Mutational analysis of a nanobody designed against a SigE family sigma factor

The target was a SigE family RNA polymerase sigma factor from Streptomycetaceae, or possibly one domain of it.

Target sequence: MPGDEADFIEFAVSRQQSLYGLAFLLSGSREGAQDLTQTALARLFRYWRRASRAEDLDAYARTVLLRVFFAEKKRARRERAAHMLLDPPPPPDLPDLRLTVAAALDRLPPRTRAVVVLRYWADLSVEDTAAALGCSTGTVKTLSSRSRDRLRELLPDDLWKEHRHAG

Starting nanobody (VHH), numbered sequentially along the chain: QVQLVESGGGLVQAGGSLRLSCGASGTTSSINRMGWYRQASGKQRELVASINLMDDEDYADSVKGRFTISRDNAKNTVYLQMNSLKPEDTAVYYCKAILSLGRRRYDYWGQGTQVTVSS

Predicted complex (target, then binder):
């Protein structure tokens, strides 16, 4: 506990905003993002001694967050079969562009959403995205292509930034 | 560290069924994919089925429609339901877990369980 708790707190403080950003884009709500982030941080704390020895602690934390997200989607699917969903709450207090993007991402299937967020927000390579999700690079490329088409339909033209010259 | 324990192997008649189980323990929060491989006598180890953290399932062509992989997240356990077994399914079946942490990949293997299908 002595140095381990202080080290964890330093990590959590330094990474909380980026983990929350990832969680928000995945979950589509402030409450969901808060729950995902806190659950992920709790699991990182529980296994901190081993997690802190990881060569890439940020990748480790990301995997924990993704596992929590997909476990929650599986659970929510079962609960939705038993309940009617209420209307969504008012938009959270975030920049207008991020709110629009989050709403569009929420319309994507969870696995496609995860690829988009990892590739374009977290700036992971195709290979690193595939590794993080435990799937093939072909799957990442396919889902990336589908997501660009879908997001182009869902976002206003002015908000969709596409660099045609970029390869 | 991740430790993998298989169970459920044995002897079965052709056309029969078996269910393999693989329980994972240790630092399982970072597992990206789990699955089953098999190695018949004198052959190379081959993928049978795998499942990732998104519940995407992957199967070898030789087992599609006969084998089903599934996962119990609460117990960190993967299962392989093997139906319509054939003598060519005879092999040692190994559980595998993959942890991908950035550019480092860690593969963990179980000790294997024998499946024998008699004609």
């Amino acid at each position: 506990m002595p140095g381990d708790e202080a080290d964890f707190i330093e990590f959590a403080v330094s990474r909380q905003q980026s983990l929350y950003g990832l969680a928000f884009l995945l979950s589509g709500s402030r409450e969901g993002a808060q729950d995902l982030t806190q659950t992920a941080l709790a699991r990182l704390f529980r296994y901190w001694r081993r997690a802190s020895r990881a060569e890439d602690l940020d990748a480790y934390a990301r995997t924990v967050l993704l596992r929590v997200f997909f476990a929650e989607k599986k659970r929510a699917r079962r609960e939705r079969a038993a309940h009617m969903l209420l209307d969504p709450p008012p938009p959270p207090d975030l920049p207008d562009l991020r709110l629009t993007v989050a709403a569009a991402l929420d319309r994507l299937p969870p696995r496609t959403r995860a690829v988009v967020v990892l590739r374009y927000w977290a700036d992971l390579s195709v290979e690193d995205t595939a590794a993080a999700l435990g799937c093939s690079t072909g799957t990442v490329k396919t889902l990336s292509s589908r997501s660009r088409d879908r997001l182009r339909e869902l976002l206003p033209d002015d908000l969709w930034k596409e660099h045609r010259h970029a390869g | 560290q991740v430790q993998l324990v298989e169970s459920g192997g044995g002897l079965v008649q052709a056309g029969g069924s078996l269910r393999l189980s693989c329980g994972a323990s240790g630092t399982t929060s970072s597992i990206n994919r789990m699955g089953w491989y098999r190695q018949a006598s004198g052959k190379q180890r081959e993928l049978v089925a795998s499942i990732n953290l998104m519940d995407d399932e992957d199967y070898a062509d030789s087992v599609k429609g006969r084998f089903t992989i599934s996962r119990d997240n609460a117990k960190n356990t993967v299962y392989l339901q093997m139906n319509s077994l054939k003598p060519e399914d005879t092999a040692v079946y190994y559980c595998k877990a993959i942890l991908s942490l950035g550019r480092r990949r860690y593969d963990y293997w179980g000790q294997g369980t024998q499946v024998t299908v008699s004609s």

No measurements enter this account, in which every structure and every effect on binding is a prediction.

(1) When N52Q was modeled in the starting design, which served as the initial parent, the complex was strongly destabilized. N52, in CDR2 of the nanobody, had hydrogen-bonded to the backbone of target L133 and G134 and rested against G134, where a helix gives way to a loop. With glutamine, no reliable binding mode was obtained. Glutamine keeps the amide but adds a methylene group, so the result suggested that side-chain length and shape mattered this close to the target backbone. The parent was retained.

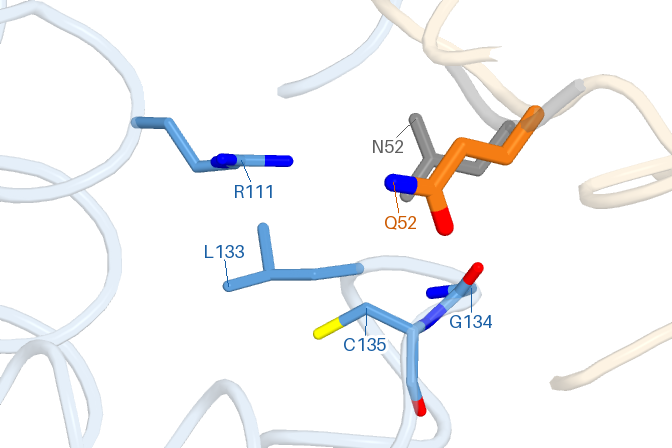
The N52Q site near target R111, L133, G134 and C135, with the old side chain in gray, the new one in orange and target residues in blue. In every panel, a dashed line is a polar contact in that particular model; the description keeps to bonds found in a majority of the models.

(2) The CDR3 pair L101D and R104D appeared in the model to impair binding severely. In the parent, nanobody L101 lay against target Y60, and nanobody R104 packed against target E55 and formed a salt bridge with it. The variant could not be placed on the target with confidence. Aspartate is a poor substitute for leucine against an aromatic ring, and at position 104 it would present like charge to E55. Either mutation could have caused the loss, and neither was kept.

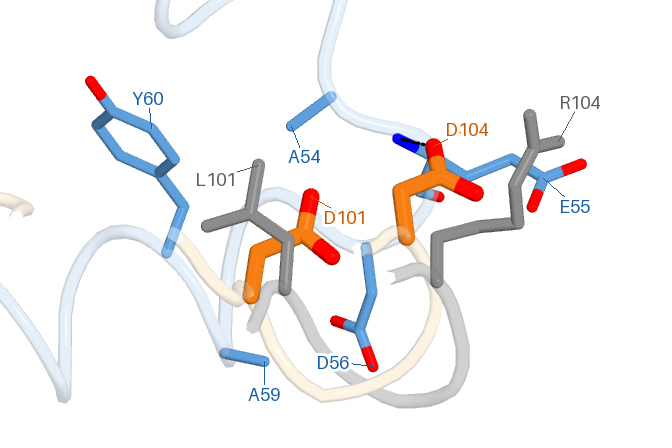
L101D and R104D with target E55, D56, A59 and Y60.

(3) The I31E/N32F variant was expected to bind far more weakly than the parent. In CDR1, I31 had formed a hydrogen bond through its backbone to target R67, while N32 had bonded to the backbone of target A131 and A132. No dependable pose remained. A phenyl ring may have been too bulky at position 32, or a charged side chain at 31 may have disturbed the loop that presented its backbone to R67. These possibilities could not be separated, and the parent was unchanged.

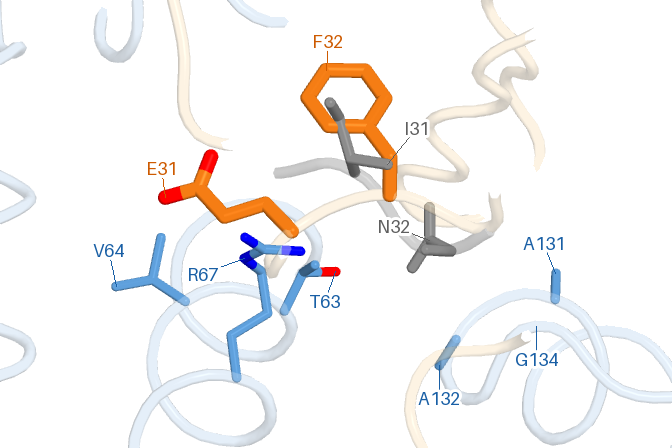
I31E and N32F laid onto the parent's pose, with target T63, V64, R67, A131, A132 and G134.

(4) Variant I31L/L53Y gave a large predicted loss of affinity. In the parent, the backbone of nanobody I31 bonded to target R67, and L53 in CDR2 sat against target R67, F70 and L133, a largely nonpolar patch. The variant had no well-defined pose. Tyrosine is larger and more polar than leucine and may not have fitted this patch, although the change in branching at position 31 could also have contributed. Both mutations were discarded.

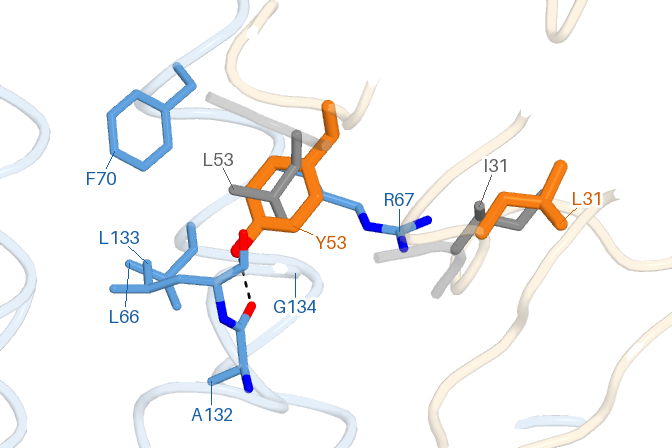
I31L and L53Y with target L66, R67, F70, A132 and L133.

(5) With S29E and S30L in CDR1, recognition of the target was predicted to improve. Nanobody S29 had offered only a backbone hydrogen bond to target R67. E29 kept that bond, packed against target Y47, Y60 and V64, hydrogen-bonded to Y60 and formed a salt bridge with R50. Nanobody S30 had touched target Y60, whereas L30 covered both Y60 and T63. Elsewhere, nanobody N32 and L101 gained contact with target G134 and A59, respectively, while N32 lost its bond to A132 and L53 lost contact with R67. The longer side chains probably complemented this helical surface better than the serines, adding charge pairing and nonpolar burial, but their separate contributions were unknown. This variant became the parent.

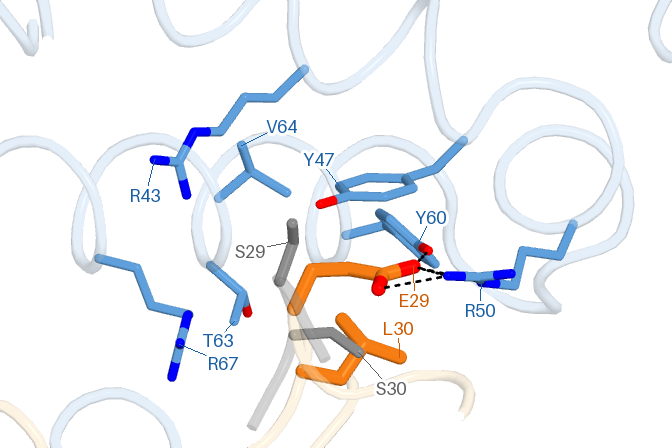
S29E and S30L with target Y47, R50, Y60, T63, V64 and R67.

(6) Modeling E29I together with L101V greatly destabilized the complex. Nanobody E29 had engaged target Y47, R50, Y60, V64 and R67, and nanobody L101 had covered target A59 and Y60. No credible pose was found for the variant. Isoleucine could supply neither the salt bridge to R50 nor the side-chain hydrogen bond to Y60, and the shorter valine may have reached less of its patch. Both mutations affected the surroundings of Y60, so the loss could not be assigned to either. The parent was kept.

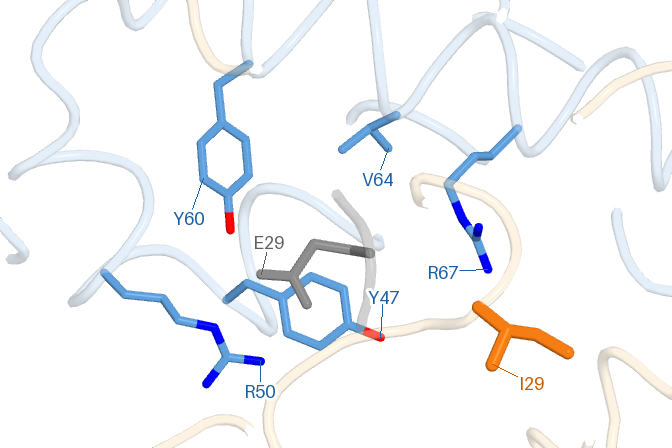
E29I laid onto the parent's pose, with target Y47, R50, Y60, V64 and R67.

(7) S100L, in CDR3, appeared to impair modeled binding greatly. In the parent, nanobody S100 lay against target A131 and hydrogen-bonded to its backbone. The leucine variant adopted no convincing binding mode. The mutation removed the hydroxyl and added bulk right beside the target's main chain, suggesting that this site required a small residue, a hydrogen-bonding one, or both. Serine was retained.

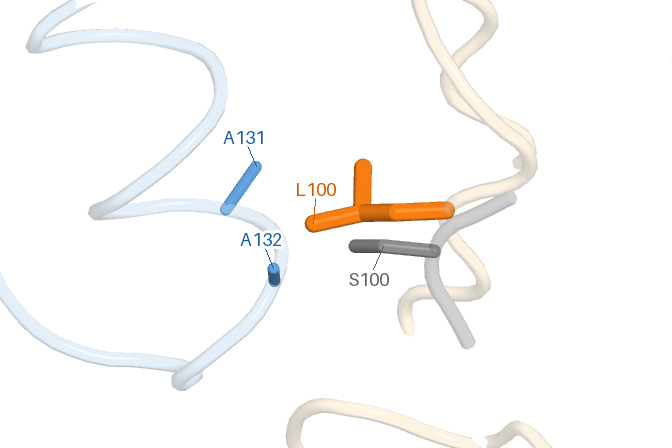
S100L with target A131 and A132.

(8) The L53I variant was expected to bind more strongly than the parent. Nanobody L53 had packed against target F70 and L133. I53 preserved those contacts and also reached target R67, restoring a contact lost in variant 5. Isoleucine matches leucine in size and hydrophobicity but branches closer to the backbone, so the gain probably reflected a better fit of shape to this patch. L53I was carried forward in the new parent.

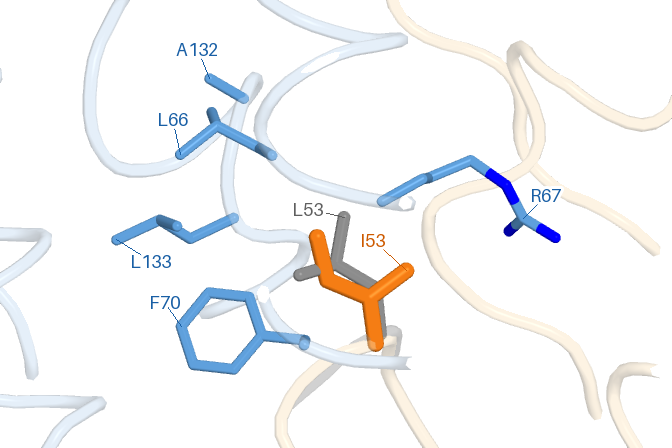
L53I with target L66, R67, F70, A132 and L133.

(9) For T28V, predicted affinity was about equal to that of the parent. Threonine and valine at this CDR1 position both only grazed target R67. The two residues have similar shapes, and exchanging a hydroxyl for a methyl group apparently mattered little for a side chain so weakly engaged. The mutation was not adopted at this step.

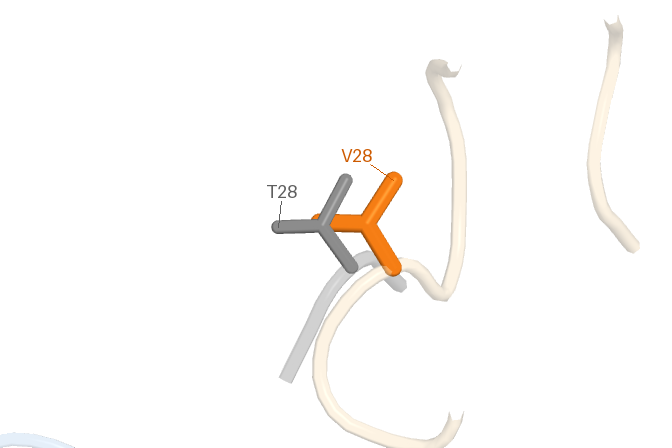
The T28V site, with no target residue close enough to be drawn.

(10) On introducing N32E and I53P, predicted recognition deteriorated sharply. Nanobody N32 had bonded to the backbone of target A131 and rested on G134, and nanobody I53 had packed against target R67, F70 and L133. The variant's position on the target was left uncertain. Glutamate may have placed an unpaired charge near backbone carbonyls at the helix end, while proline may have distorted CDR2 and covered less of the nonpolar patch. Neither explanation was tested alone, and the parent stood.

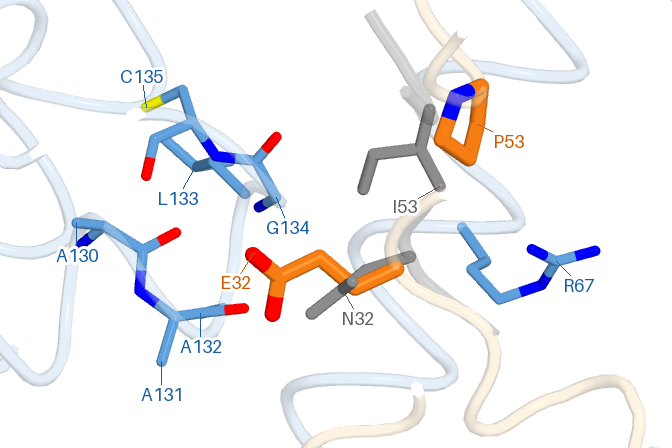
N32E and I53P laid onto the parent's pose, with target R67 and A130 through C135.

(11) When N52I was modeled, the complex was much less stable. In this parent, nanobody N52 contacted target G134 and hydrogen-bonded to its backbone. No trustworthy pose emerged with isoleucine, whose side chain cannot form such a bond. Together with N52Q, the result suggested that the site called for both the polarity and the compact shape of asparagine. N52 was kept.

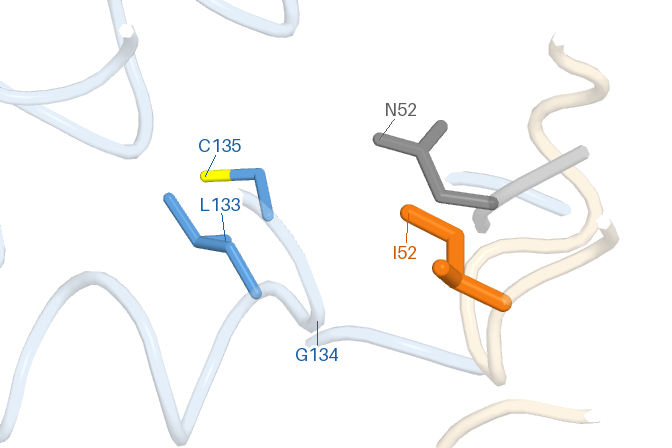
N52I with target L133, G134 and C135.

(12) G102S, in CDR3, appeared to leave modeled binding essentially unaffected. Nanobody G102 had made only marginal contact with target D56, A59, D128 and A131. Serine packed against target D56 and hydrogen-bonded to it, but nanobody N32 lost contact with target G134 and nanobody S100 lost its bond to the A131 backbone. These gains and losses may have offset each other. The parent was not replaced.

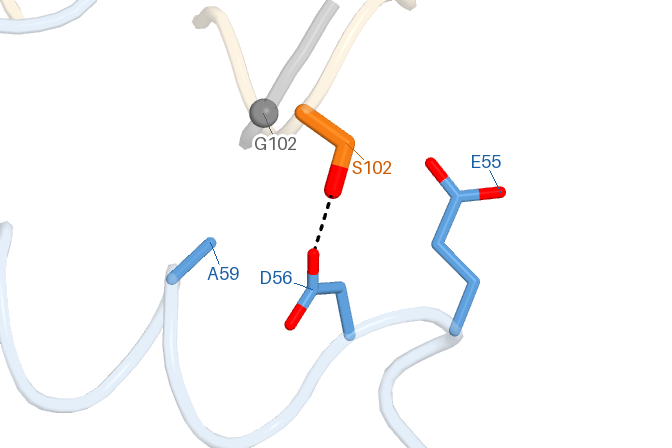
G102S with target E55, D56 and A59.

(13) The N32M/R33N variant was expected to bind more weakly than the parent. In CDR1, methionine exchanged the contacts of N32, a bond to the target A131 backbone and packing on G134, for packing against target T63, A132 and L133. Nanobody R33 had hydrogen-bonded to the G134 backbone, which the shorter N33 scarcely reached. The new nonpolar contacts apparently did not compensate for the weaker hold on G134 and its surroundings, although neither mutation was isolated. Both were dropped.

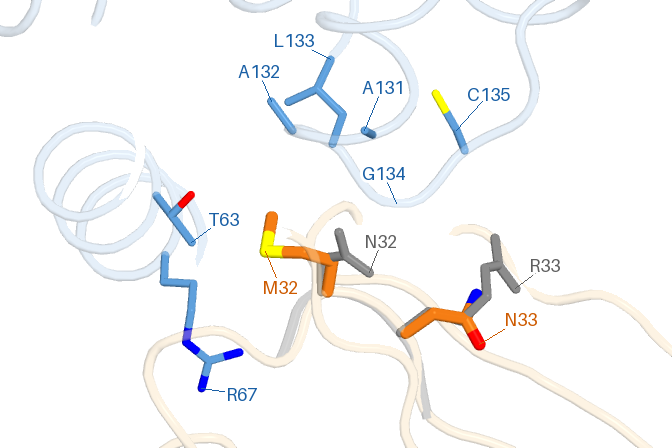
N32M and R33N with target T63, R67, A131, A132, L133 and G134.

(14) Variant R103S showed little change in predicted affinity. R103, in CDR3, had lain against target D128 without forming a salt bridge, and serine made almost no contact there. The arginine therefore seemed to contribute little, despite its proximity to an acidic residue. The parent was retained.

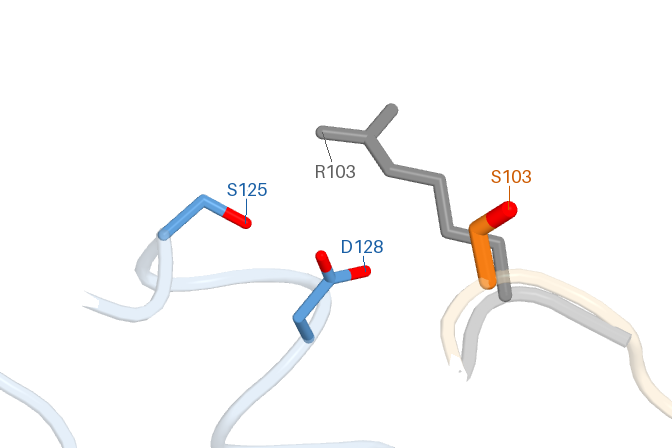
R103S with target S125 and D128.

(15) With T27Q and I53E, recognition was predicted to deteriorate greatly. Q27 in CDR1 packed against target R50, as T27 had. E53 in CDR2 kept contact with target R67 and formed a salt bridge with it, but lost the packing of isoleucine against F70 and L133. Nanobody T28 also gained a backbone hydrogen bond to R67. The contacts pointed to position 53 as the likelier cause, with new polar interactions failing to repay the loss of nonpolar burial, though an effect of T27Q was not excluded. Neither mutation was kept.

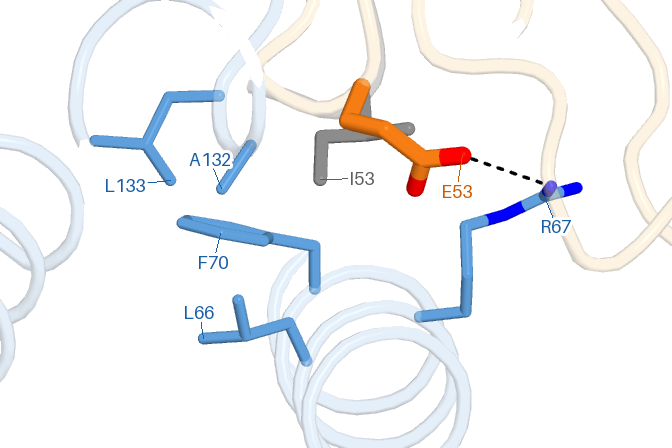
I53E with target L66, R67, F70, A132 and L133.

(16) When T28V and N32V were modeled together in CDR1, the complex was stabilized. Nanobody position 28 went from grazing target R67 to hydrogen-bonding with it through the backbone. V32 kept the contact with target G134 but gave up the bond that N32 had made to the A131 backbone. Framework residue N76 gained a hydrogen bond to R67, and nanobody S100 no longer packed against A131. Because T28V alone had been neutral in the same parent, the gain appeared to depend on N32V, either by itself or in combination. A compact valine may have let CDR1 settle more favorably around R67. This variant became the parent.

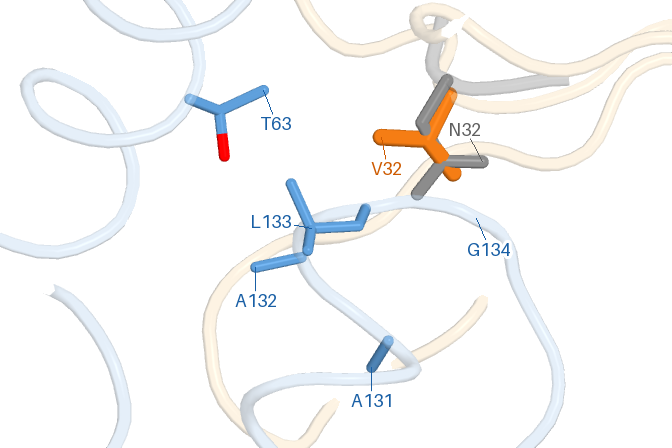
N32V with target T63, A131, A132, L133 and G134.

(17) The pair I31L and I53Q appeared to impair modeled binding. Nanobody L31 retained the backbone hydrogen bond to target R67. Q53 still packed against target R67 and F70 and added hydrogen bonds to the backbone of R67 and A132, but lost the contact with L133. Nanobody S100 regained packing against target A131. As with glutamate, a polar residue at position 53 seemed a poor exchange for isoleucine, although I31L may have shared in the loss. The parent was retained.

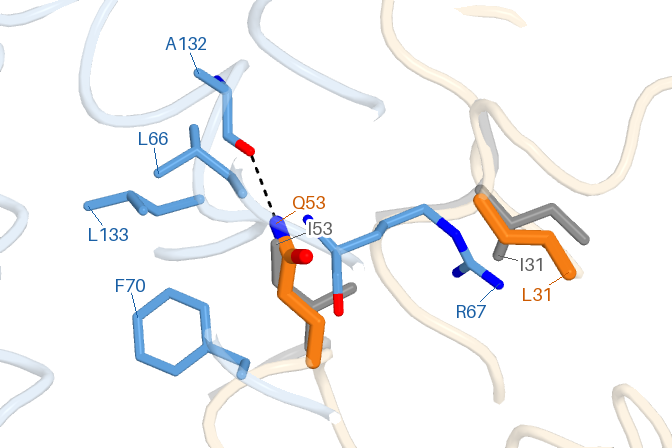
I31L and I53Q with target L66, R67, F70, A132 and L133.

The best design overall was variant 16, which carried T28V, S29E, S30L, N32V and L53I. It had a confidently modeled interface and was predicted to bind far better than the starting nanobody.

Final sequence: QVQLVESGGGLVQAGGSLRLSCGASGTVELIVRMGWYRQASGKQRELVASINIMDDEDYADSVKGRFTISRDNAKNTVYLQMNSLKPEDTAVYYCKAILSLGRRRYDYWGQGTQVTVSS

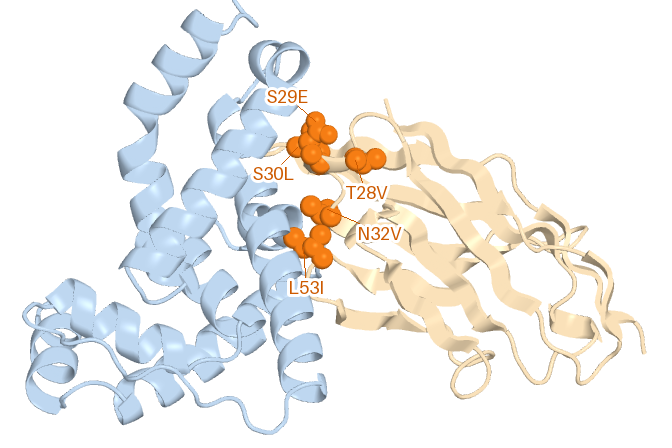
The final complex, with the target in pale blue, the nanobody in pale orange and the side chains that differ from the start as orange spheres.

On the target's helical face, the predictions favored a CDR1 with glutamate at position 29, paired with target R50 and Y60, and leucine at 30, against target Y60 and T63. Target R67 was held by the backbone of nanobody residues 28, 29 and 31 and by framework N76. At the neighboring patch of target R67, F70 and L133, the preferred residue was a branched, nonpolar isoleucine at nanobody position 53. Around target A131 to G134, the models favored compact side chains, namely N52, S100 and V32, with the longer R33 reaching the G134 backbone.

The favored design also retained nanobody L101 against target A59 and Y60, and nanobody R104 paired with target E55. In CDR2, M54 packed against target F70, R111, L133 and C135, D55 paired with target K74 and R77, and D56 paired with target R111, although these positions were never varied. Nanobody positions 102 and 103 tolerated serine.

The predictions argued most directly against replacing nanobody N52 or enlarging S100. Evidence from paired mutations also disfavored polar, aromatic or proline residues at 53, large or charged residues at 32, loss of the acid at 29, and acids at 101 and 104. Added hydrogen bonds or salt bridges brought no predicted benefit in variants that gave up close nonpolar packing to make them.